Nanobody mutations against a Rotaria kinesin light chain

Target, a kinesin light chain from Rotaria, possibly a single domain: MGDYSKALEFYQKALKIYEISRPPNHPELAGSYNNIGSVYNNMGDYSKALEFYQKALKIDEISQPSTHPDLATSYNNIGDVYNSMGDYSKALEFHQKALKIRENALPPNHHDFAQSYNNIGMVYSGKGDYSKALSFLEKALVIFQKSLAPNHLHIKMVTNSIDDVKKKM

Starting nanobody, numbered sequentially along the chain: QVQLVESGGGLVQAGGSLRLSCAASRSILSLFSIGWYRQAPGKQRELVADILSTGMTAYADSVKGRFTIARDNAKNTAYLQMNSLKPEDTAVYYCNAYDSDDPDDELWGQGTQVTVSS

Here is the predicted structure of the unmutated complex.
């Protein structure tokens, strides 16, 4: 809790600067809301995380085309909070919205799919559907291996998740 | 062409906090993934935090719960908030920007010194 307070202080100060210097609903405000939401999610304050992520989503829905990557990010962030809360049905709903935007905007197997595949796999792991979890996590791993060094933190994270799922099967 | 400039390092007592910034010289940072590396004297450079262009983050075990990476695409800047600093965090910290489509297309800053006294 105390370890996140300095990050919040910084991001709230940055948000205030943007609120003064930008018109309402400016896309750059969405980034500030996402940063604050992420810190609240890491603290386990899911109510506040959702509040700030929903503010970001509202801006992106108003200011971005329906295929814009920022919309996918906003849906993904909300899905992450629902997964942390154990609401796997809503978590899947939002992560699949993010994936759908990416599928409509990007060529097949684009590296941006790795985040969506990882997050959907983690939801299935939380639900106890380890067969589906493994399928999605392995897709994410393949894509990360094409674009990242072998000892990269994201490869280590997905590999650990795959190993954890395999132990539970 | 594109240059990365780290700032925010310095001397701090154990238990203290620092915020590092990594600013890009033009407005394309949102297309890149950003990593923070550190190198202590006589040690190999190690990745301590990373944020993909998609916003997905990862942290080394030694800094989880203490460090937070973020990006501000409007300012073309990435941040590393370092809390609960320990003497073993003493190192030169470098930011790295790389394109996940072409991982050889990467940029490095010159580094900023962080010194944590006991």
């Amino acid at each position: 809790m105390g370890d996140y307070s300095k990050a919040l202080e910084f991001y709230q100060k940055a948000l205030k600067i943007y609120e003064i210097s930008r018109p309402p609903n400016h896309p750059e405000l969405a980034g500030s809301y996402n940063n604050i939401g992420s810190v609240y999610n890491n603290m386990g304050d899911y109510s506040k995380a959702l509040e700030f992520y929903q503010k970001a989503l509202k801006i992106d829905e108003i200011s971005q085309p329906s295929t814009h990557p920022d919309l996918a990010t906003s849906y993904n962030n909300i899905g992450d909070v629902y997964n942390s809360m154990g609401d796997y049905s809503k978590a899947l709903e939002f992560h699949q919205k993010a994936l759908k935007i990416r599928e409509n905007a990007l060529p097949p197997n684009h590296h941006d799919f790795a985040q969506s595949y990882n997050n959907i796999g983690m939801v299935y792991s939380g639900k106890g559907d380890y067969s589906k979890a493994l399928s999605f996590l392995e897709k994410a791993l393949v894509i990360f291996q094409k674009s990242l060094a072998p000892n990269h933190l994201h490869i280590k994270m997905v590999t650990n998740s795959i190993d954890d799922v395999k132990k539970k099967m | 062409q594109v240059q990365l400039v780290e700032s925010g390092g310095g001397l701090v007592q154990a238990g203290g906090s620092l915020r590092l910034s990594c600013a890009a010289s033009r407005s394309i940072l949102s297309l890149f993934s950003i990593g923070w590396y550190r190198q202590a004297p006589g040690k190999q450079r190690e990745l301590v935090a990373d944020i993909l262009s998609t916003g997905m983050t990862a942290y080394a075990d030694s800094v989880k719960g203490r460090f937070t990476i973020a990006r501000d695409n409007a300012k073309n800047t990435a941040y590393l908030q370092m809390n609960s600093l320990k003497p073993e965090d003493t190192a030169v910290y470098y930011c790295n920007a790389y394109d996940s489509d072409d991982p050889d297309d990467e940029l490095w800053g010159q580094g900023t010194q962080v010194t944590v006294s006991s």

All structures and binding effects here were computed, and none was measured experimentally.

1. The binder mutations p.Leu52Tyr/p.Tyr59Glu/p.Ser100Gly amounted to a large loss in predicted binding against the starting design. In CDR2, Leu52 had rested on target Phe144 and His154, while Tyr59 grazed target Leu153. In CDR3, Ser100 had lain against target His111. The mutant could not be placed reliably, so crowding by the larger tyrosine remained only a possible cause.

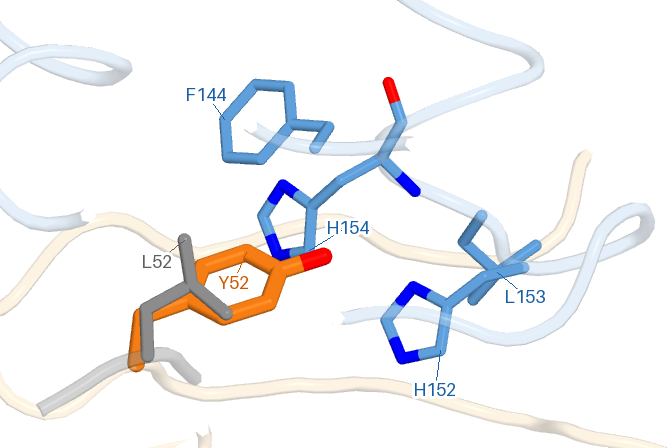
p.Leu52Tyr overlaid on the earlier pose near target Phe144, His152, Leu153 and His154, with the old side chain gray, the new one orange and the target blue. Only one of the repeated predictions is pictured each time, with dashes for its possible hydrogen bonds; the text goes by what most predictions agree on, which may be fewer bonds.

2. Owing to p.Ala58Val/p.Tyr98Asp, the modelled complex weakened greatly. Ala58 of CDR2 had fitted against target Leu153 and His154, and Tyr98 of CDR3 had covered target Leu148 and hydrogen-bonded to His152. Valine added bulk and aspartate removed an aromatic surface, but no dependable pose emerged to show which mattered.

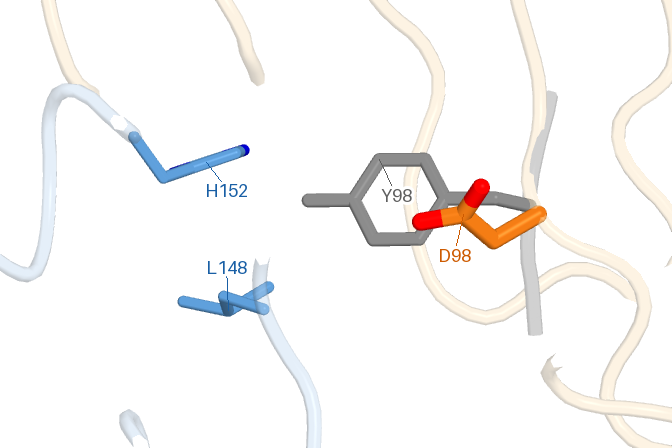
p.Tyr98Asp overlaid on the earlier pose beside target Leu148 and His152.

3. With p.Leu52Ile/p.Tyr98Arg/p.Pro103Asp in place, the binder was predicted to fall far short of the starting design. The mutations altered its contacts with target Phe144 and His154, with Leu148 and His152, and with Ser147, respectively. Losing proline may also have loosened CDR3, although the uncertain pose left this unresolved.

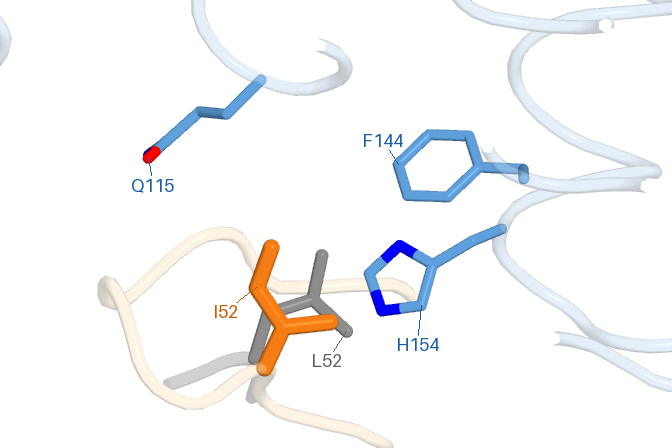
p.Leu52Ile with target Gln115, Phe144 and His154.

4. For p.Ser53Arg/p.Thr57Ala/p.Tyr98Arg, predicted affinity improved, and this mutant became the current lead. In CDR2, Ser53 had hardly reached target Asp112, whereas the long, positively charged arginine formed a salt bridge with it. Ala57, like threonine, only brushed target His154 and Met157. Arg98 gave up the tyrosine's packing on target Leu148 and its hydrogen bond to His152, so neither was indispensable in this combination. The salt bridge was the likeliest source of the gain, though it was not tested alone.

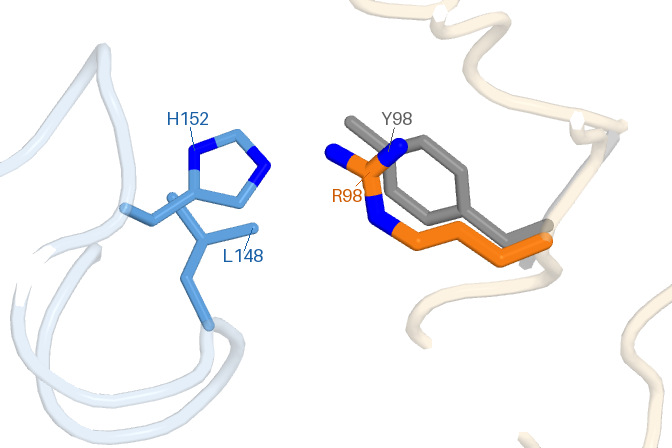
p.Tyr98Arg with target Leu148 and His152.

5. Adding p.Ala57Ile/p.Ser100Glu plausibly made the binder hold the target better in the model, and both mutations were carried into the current lead. Ile57 stayed at the margin of target His154 and Met157. Ser100 had by then only skimmed target His111 and Ser147, but the longer glutamate packed against both and against Leu148. Binder Met56 also regained packing on target His154, as did Asp101 on target His111. The contacts suggested that reach at position 100 helped, without excluding a contribution from isoleucine.

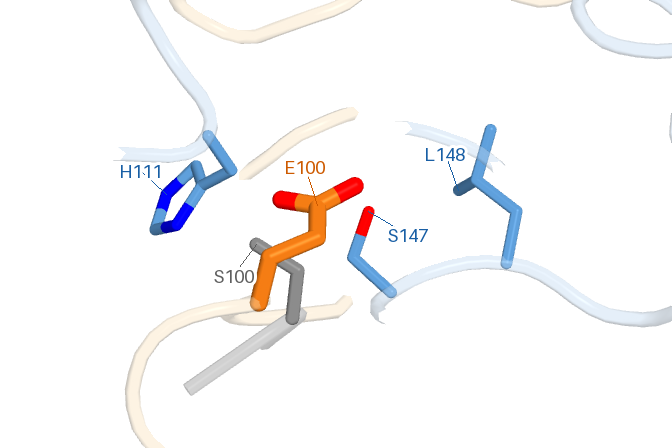
p.Ser100Glu with target His111, Ser147 and Leu148.

6. The combination p.Ala58Val/p.Tyr59Met/p.Asp101Leu was a large predicted loss against the current lead, and gave no trustworthy pose. In CDR3, Asp101 had hydrogen-bonded to target His110 and His111, which a leucine side chain cannot do. Ala58 had nestled against target Leu153, His154 and Met157. A second setback involving valine there suggested limited room, although other mutations accompanied it both times.

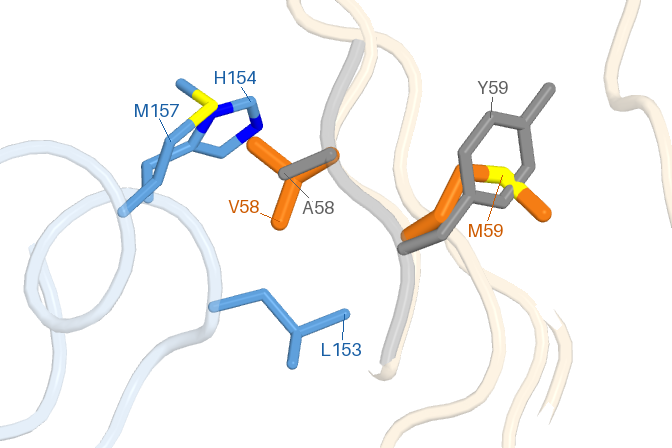
p.Ala58Val/p.Tyr59Met overlaid on the earlier pose near target Leu153, His154 and Met157.

7. With p.Ile57Pro/p.Tyr59Arg, the computed complex became much weaker than that of the current lead. Both CDR2 positions remained peripheral, 57 near target His154 and Met157 and 59 near Leu153. Binder Met56 gained a backbone hydrogen bond to target His154, while Asp101 lost its packing on target His111. These small shifts did not explain so large a decline.

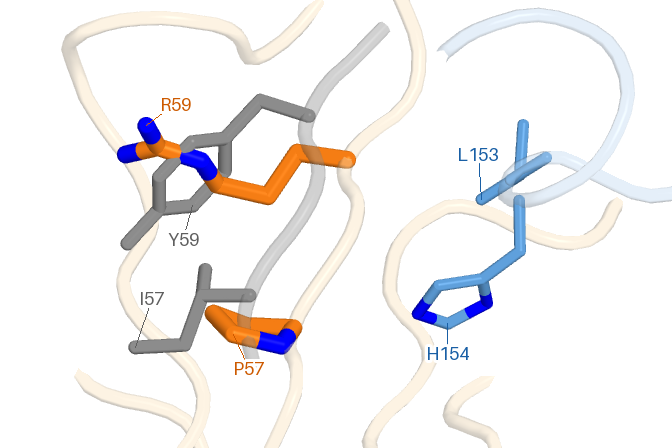
p.Ile57Pro/p.Tyr59Arg with target Leu153 and His154.

8. Carrying p.Thr54Gln/p.Ile57Arg/p.Tyr59Phe, the binder was expected to underperform the current lead by a wide margin. Gln54 in CDR2 kept the threonine's backbone hydrogen bond to target Gln115 and its packing on Asp112, but no longer packed on Gln115. Arg57 and Phe59 made only glancing contacts. Binder Glu100 left target Ser147 and lay close to target Asp112, a pairing of like charges that probably cost something, and binder Asp101 stopped packing on target His111.

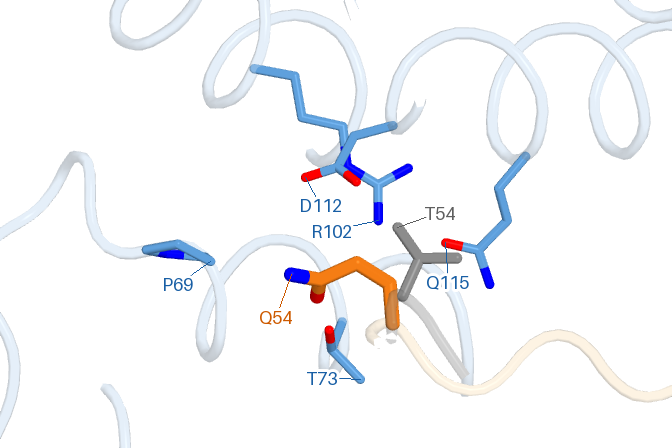
p.Thr54Gln with target Pro69, Thr73, Arg102, Asp112 and Gln115.

9. For p.Tyr59Phe/p.Asp101Thr, predicted affinity declined from the current lead. Phe59 grazed target Leu153 just as tyrosine had. Thr101, uncharged and without the carboxylate's reach, made no steady contact where aspartate had bonded to target His110 and His111. Binder Glu100 picked up a hydrogen bond to His111 but lost its packing on target Ser147. The missing aspartate seemed the more likely cause.

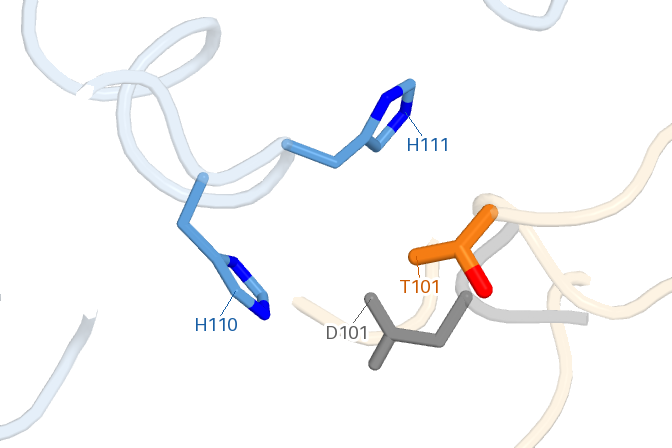
p.Asp101Thr with target His110 and His111.

10. The p.Leu52Ile/p.Thr54His mutant bound much worse than the current lead in the model. Ile52 still lay on target Phe144 and His154. His54 added a hydrogen bond to target Asp112 and packing on Pro69, but kept only the backbone bond to Gln115. Binder Asp101 again lost its packing on target His111. The new contacts evidently did not compensate, and the size of the loss was not obvious from the interface.

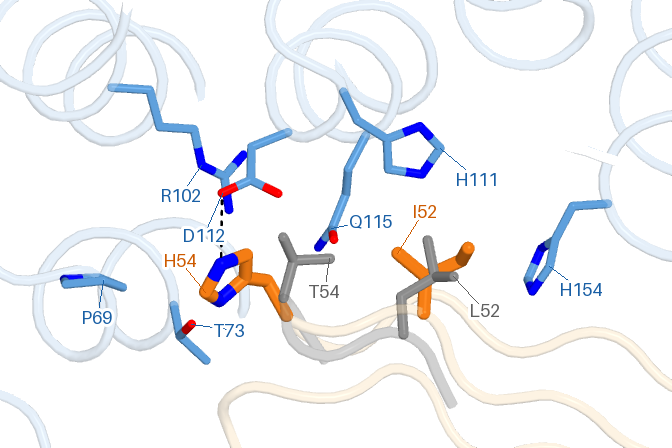
p.Leu52Ile/p.Thr54His with target Pro69, Thr73, Arg102, His111, Asp112, Gln115 and His154.

11. The pair p.Arg53Tyr/p.Arg98Tyr brought a large loss in predicted binding relative to the current lead. Restored Tyr98 recovered its packing on target Leu148 and its bond to His152. Tyr53, however, only skimmed target Asp112, where arginine had made a salt bridge alongside a hydrogen bond to His111. Binder Asp101 also lost its bond to target His110. This supported the inference that Arg53 was worth more than the aromatic contacts at position 98.

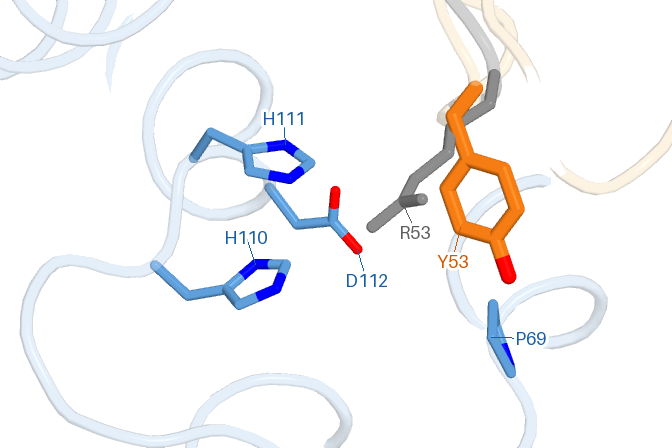
p.Arg53Tyr with target Pro69, His110, His111 and Asp112.

12. Owing to p.Leu52Ser/p.Glu100Tyr/p.Asp101His, the modelled complex weakened sharply against the current lead, with no reliable placement. Serine withdrew a hydrophobic side chain from target Phe144 and His154, and two rings replaced the acids that had faced target His110, His111, Ser147 and Leu148. Any of these could have contributed.

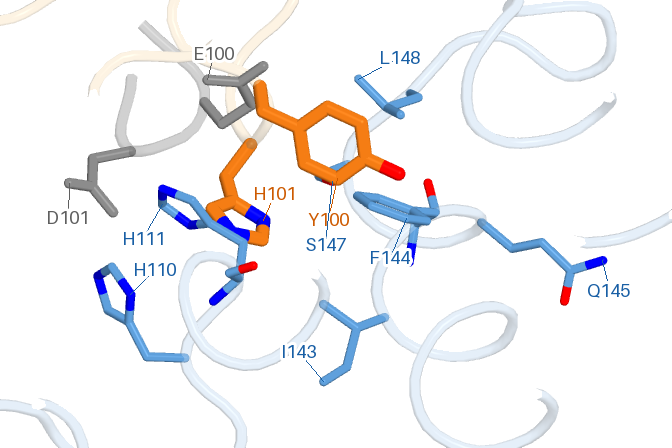
p.Glu100Tyr/p.Asp101His overlaid on the earlier pose near target His110, His111, Phe144, Ser147 and Leu148.

13. With p.Asp50Gly/p.Asp101Asn in place, the binder was predicted to trail the current lead badly, and it adopted a different pose. Asp50 of CDR2 had packed on target His152 and His154 and hydrogen-bonded to the latter, whereas glycine merely brushed Leu153 and Met157. Asn101 lay loosely by target Thr73, having lost the bonds to His110 and His111. The two aspartates may together have fixed the binder's orientation, each by engaging a pair of histidines.

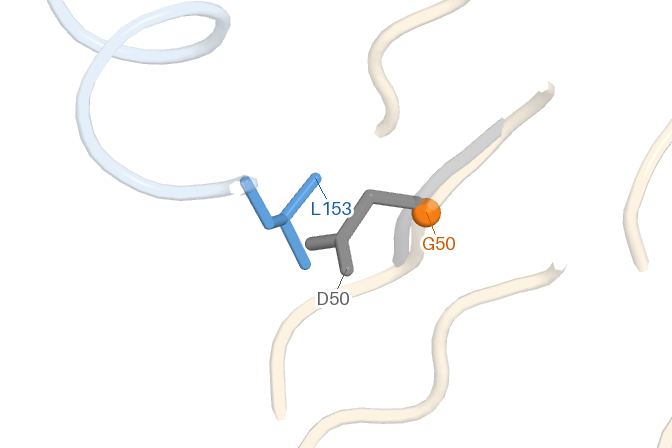
p.Asp50Gly near target Leu153, with the earlier binder overlaid on the new pose.

14. For p.Arg53Pro/p.Ile57Val/p.Tyr59Asn, computed affinity dropped far below the current lead. Pro53 had no lasting target contact, forfeiting the links to His111 and Asp112, while positions 57 and 59 stayed marginal. Binder Glu100 lost its packing on target Ser147, and Asp101 its bond to target His110 and packing on His111. As in mutant 11, replacing Arg53 coincided with poorer CDR3 contacts, suggesting that it helped to seat that loop.

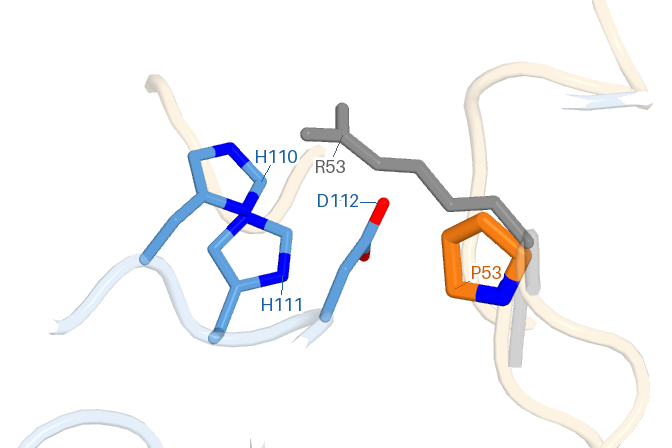
p.Arg53Pro with target His110, His111 and Asp112.

15. The p.Arg53Tyr/p.Ile57Leu/p.Tyr59Phe mutant was predicted to bind much worse than the current lead, and its pose was uncertain. The changes at 57 and 59 were conservative and affected residues with little target contact. Removing the positive charge opposite target Asp112 was again the most plausible cause.

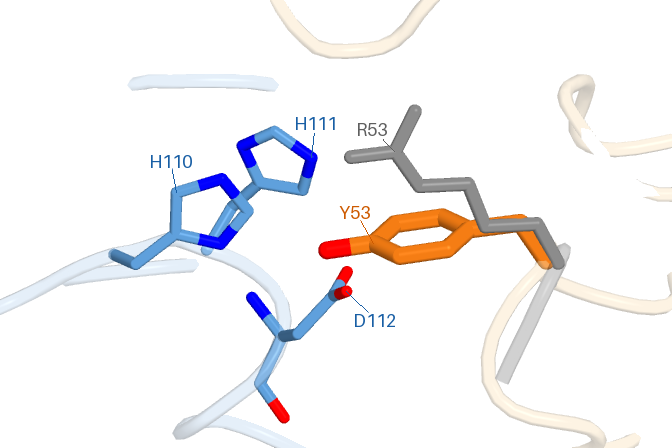
p.Arg53Tyr overlaid on the earlier pose near target His110, His111 and Asp112.

The best design overall was mutant 5, which differed from the start by p.Ser53Arg/p.Thr57Ile/p.Tyr98Arg/p.Ser100Glu. Its predicted binding was far better than that of the starting design, and its interface was modelled with moderate confidence.

Final sequence: QVQLVESGGGLVQAGGSLRLSCAASRSILSLFSIGWYRQAPGKQRELVADILRTGMIAYADSVKGRFTIARDNAKNTAYLQMNSLKPEDTAVYYCNARDEDDPDDELWGQGTQVTVSS

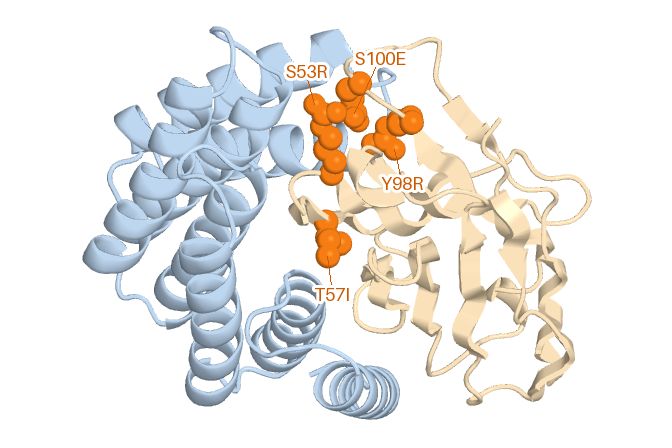
The final complex, with the target pale blue, the binder pale orange and the side chains that differ from the start as orange spheres.

The predictions favored a binder that met the target's polar patches with charged side chains: Arg53 against target Asp112 and His111, Asp101 against His110 and His111, and Asp50 against His152 and His154. A long side chain, Glu100, spanned target His111, Ser147 and Leu148. Around target Phe144 and Leu153 to Met157, they favored keeping the binder's hydrophobic Leu52 and Met56 and its small Ala58, with compact Thr54 beside target Gln115. Binder framework residues, never varied, added contacts, with Arg19 and Tyr79 on target Phe10, and Asp72, Ala74 and Lys75 on target Tyr18. Binder positions 57 and 98 could change within improved designs.

The predictions disfavored removing the charges at binder positions 50, 53 and 101, enlarging 54 or 58, and replacing Leu52, even with isoleucine. Every mutant that replaced Tyr59 also fared worse, despite its slight contact. Because mutations always came in groups, each of these preferences remained an inference.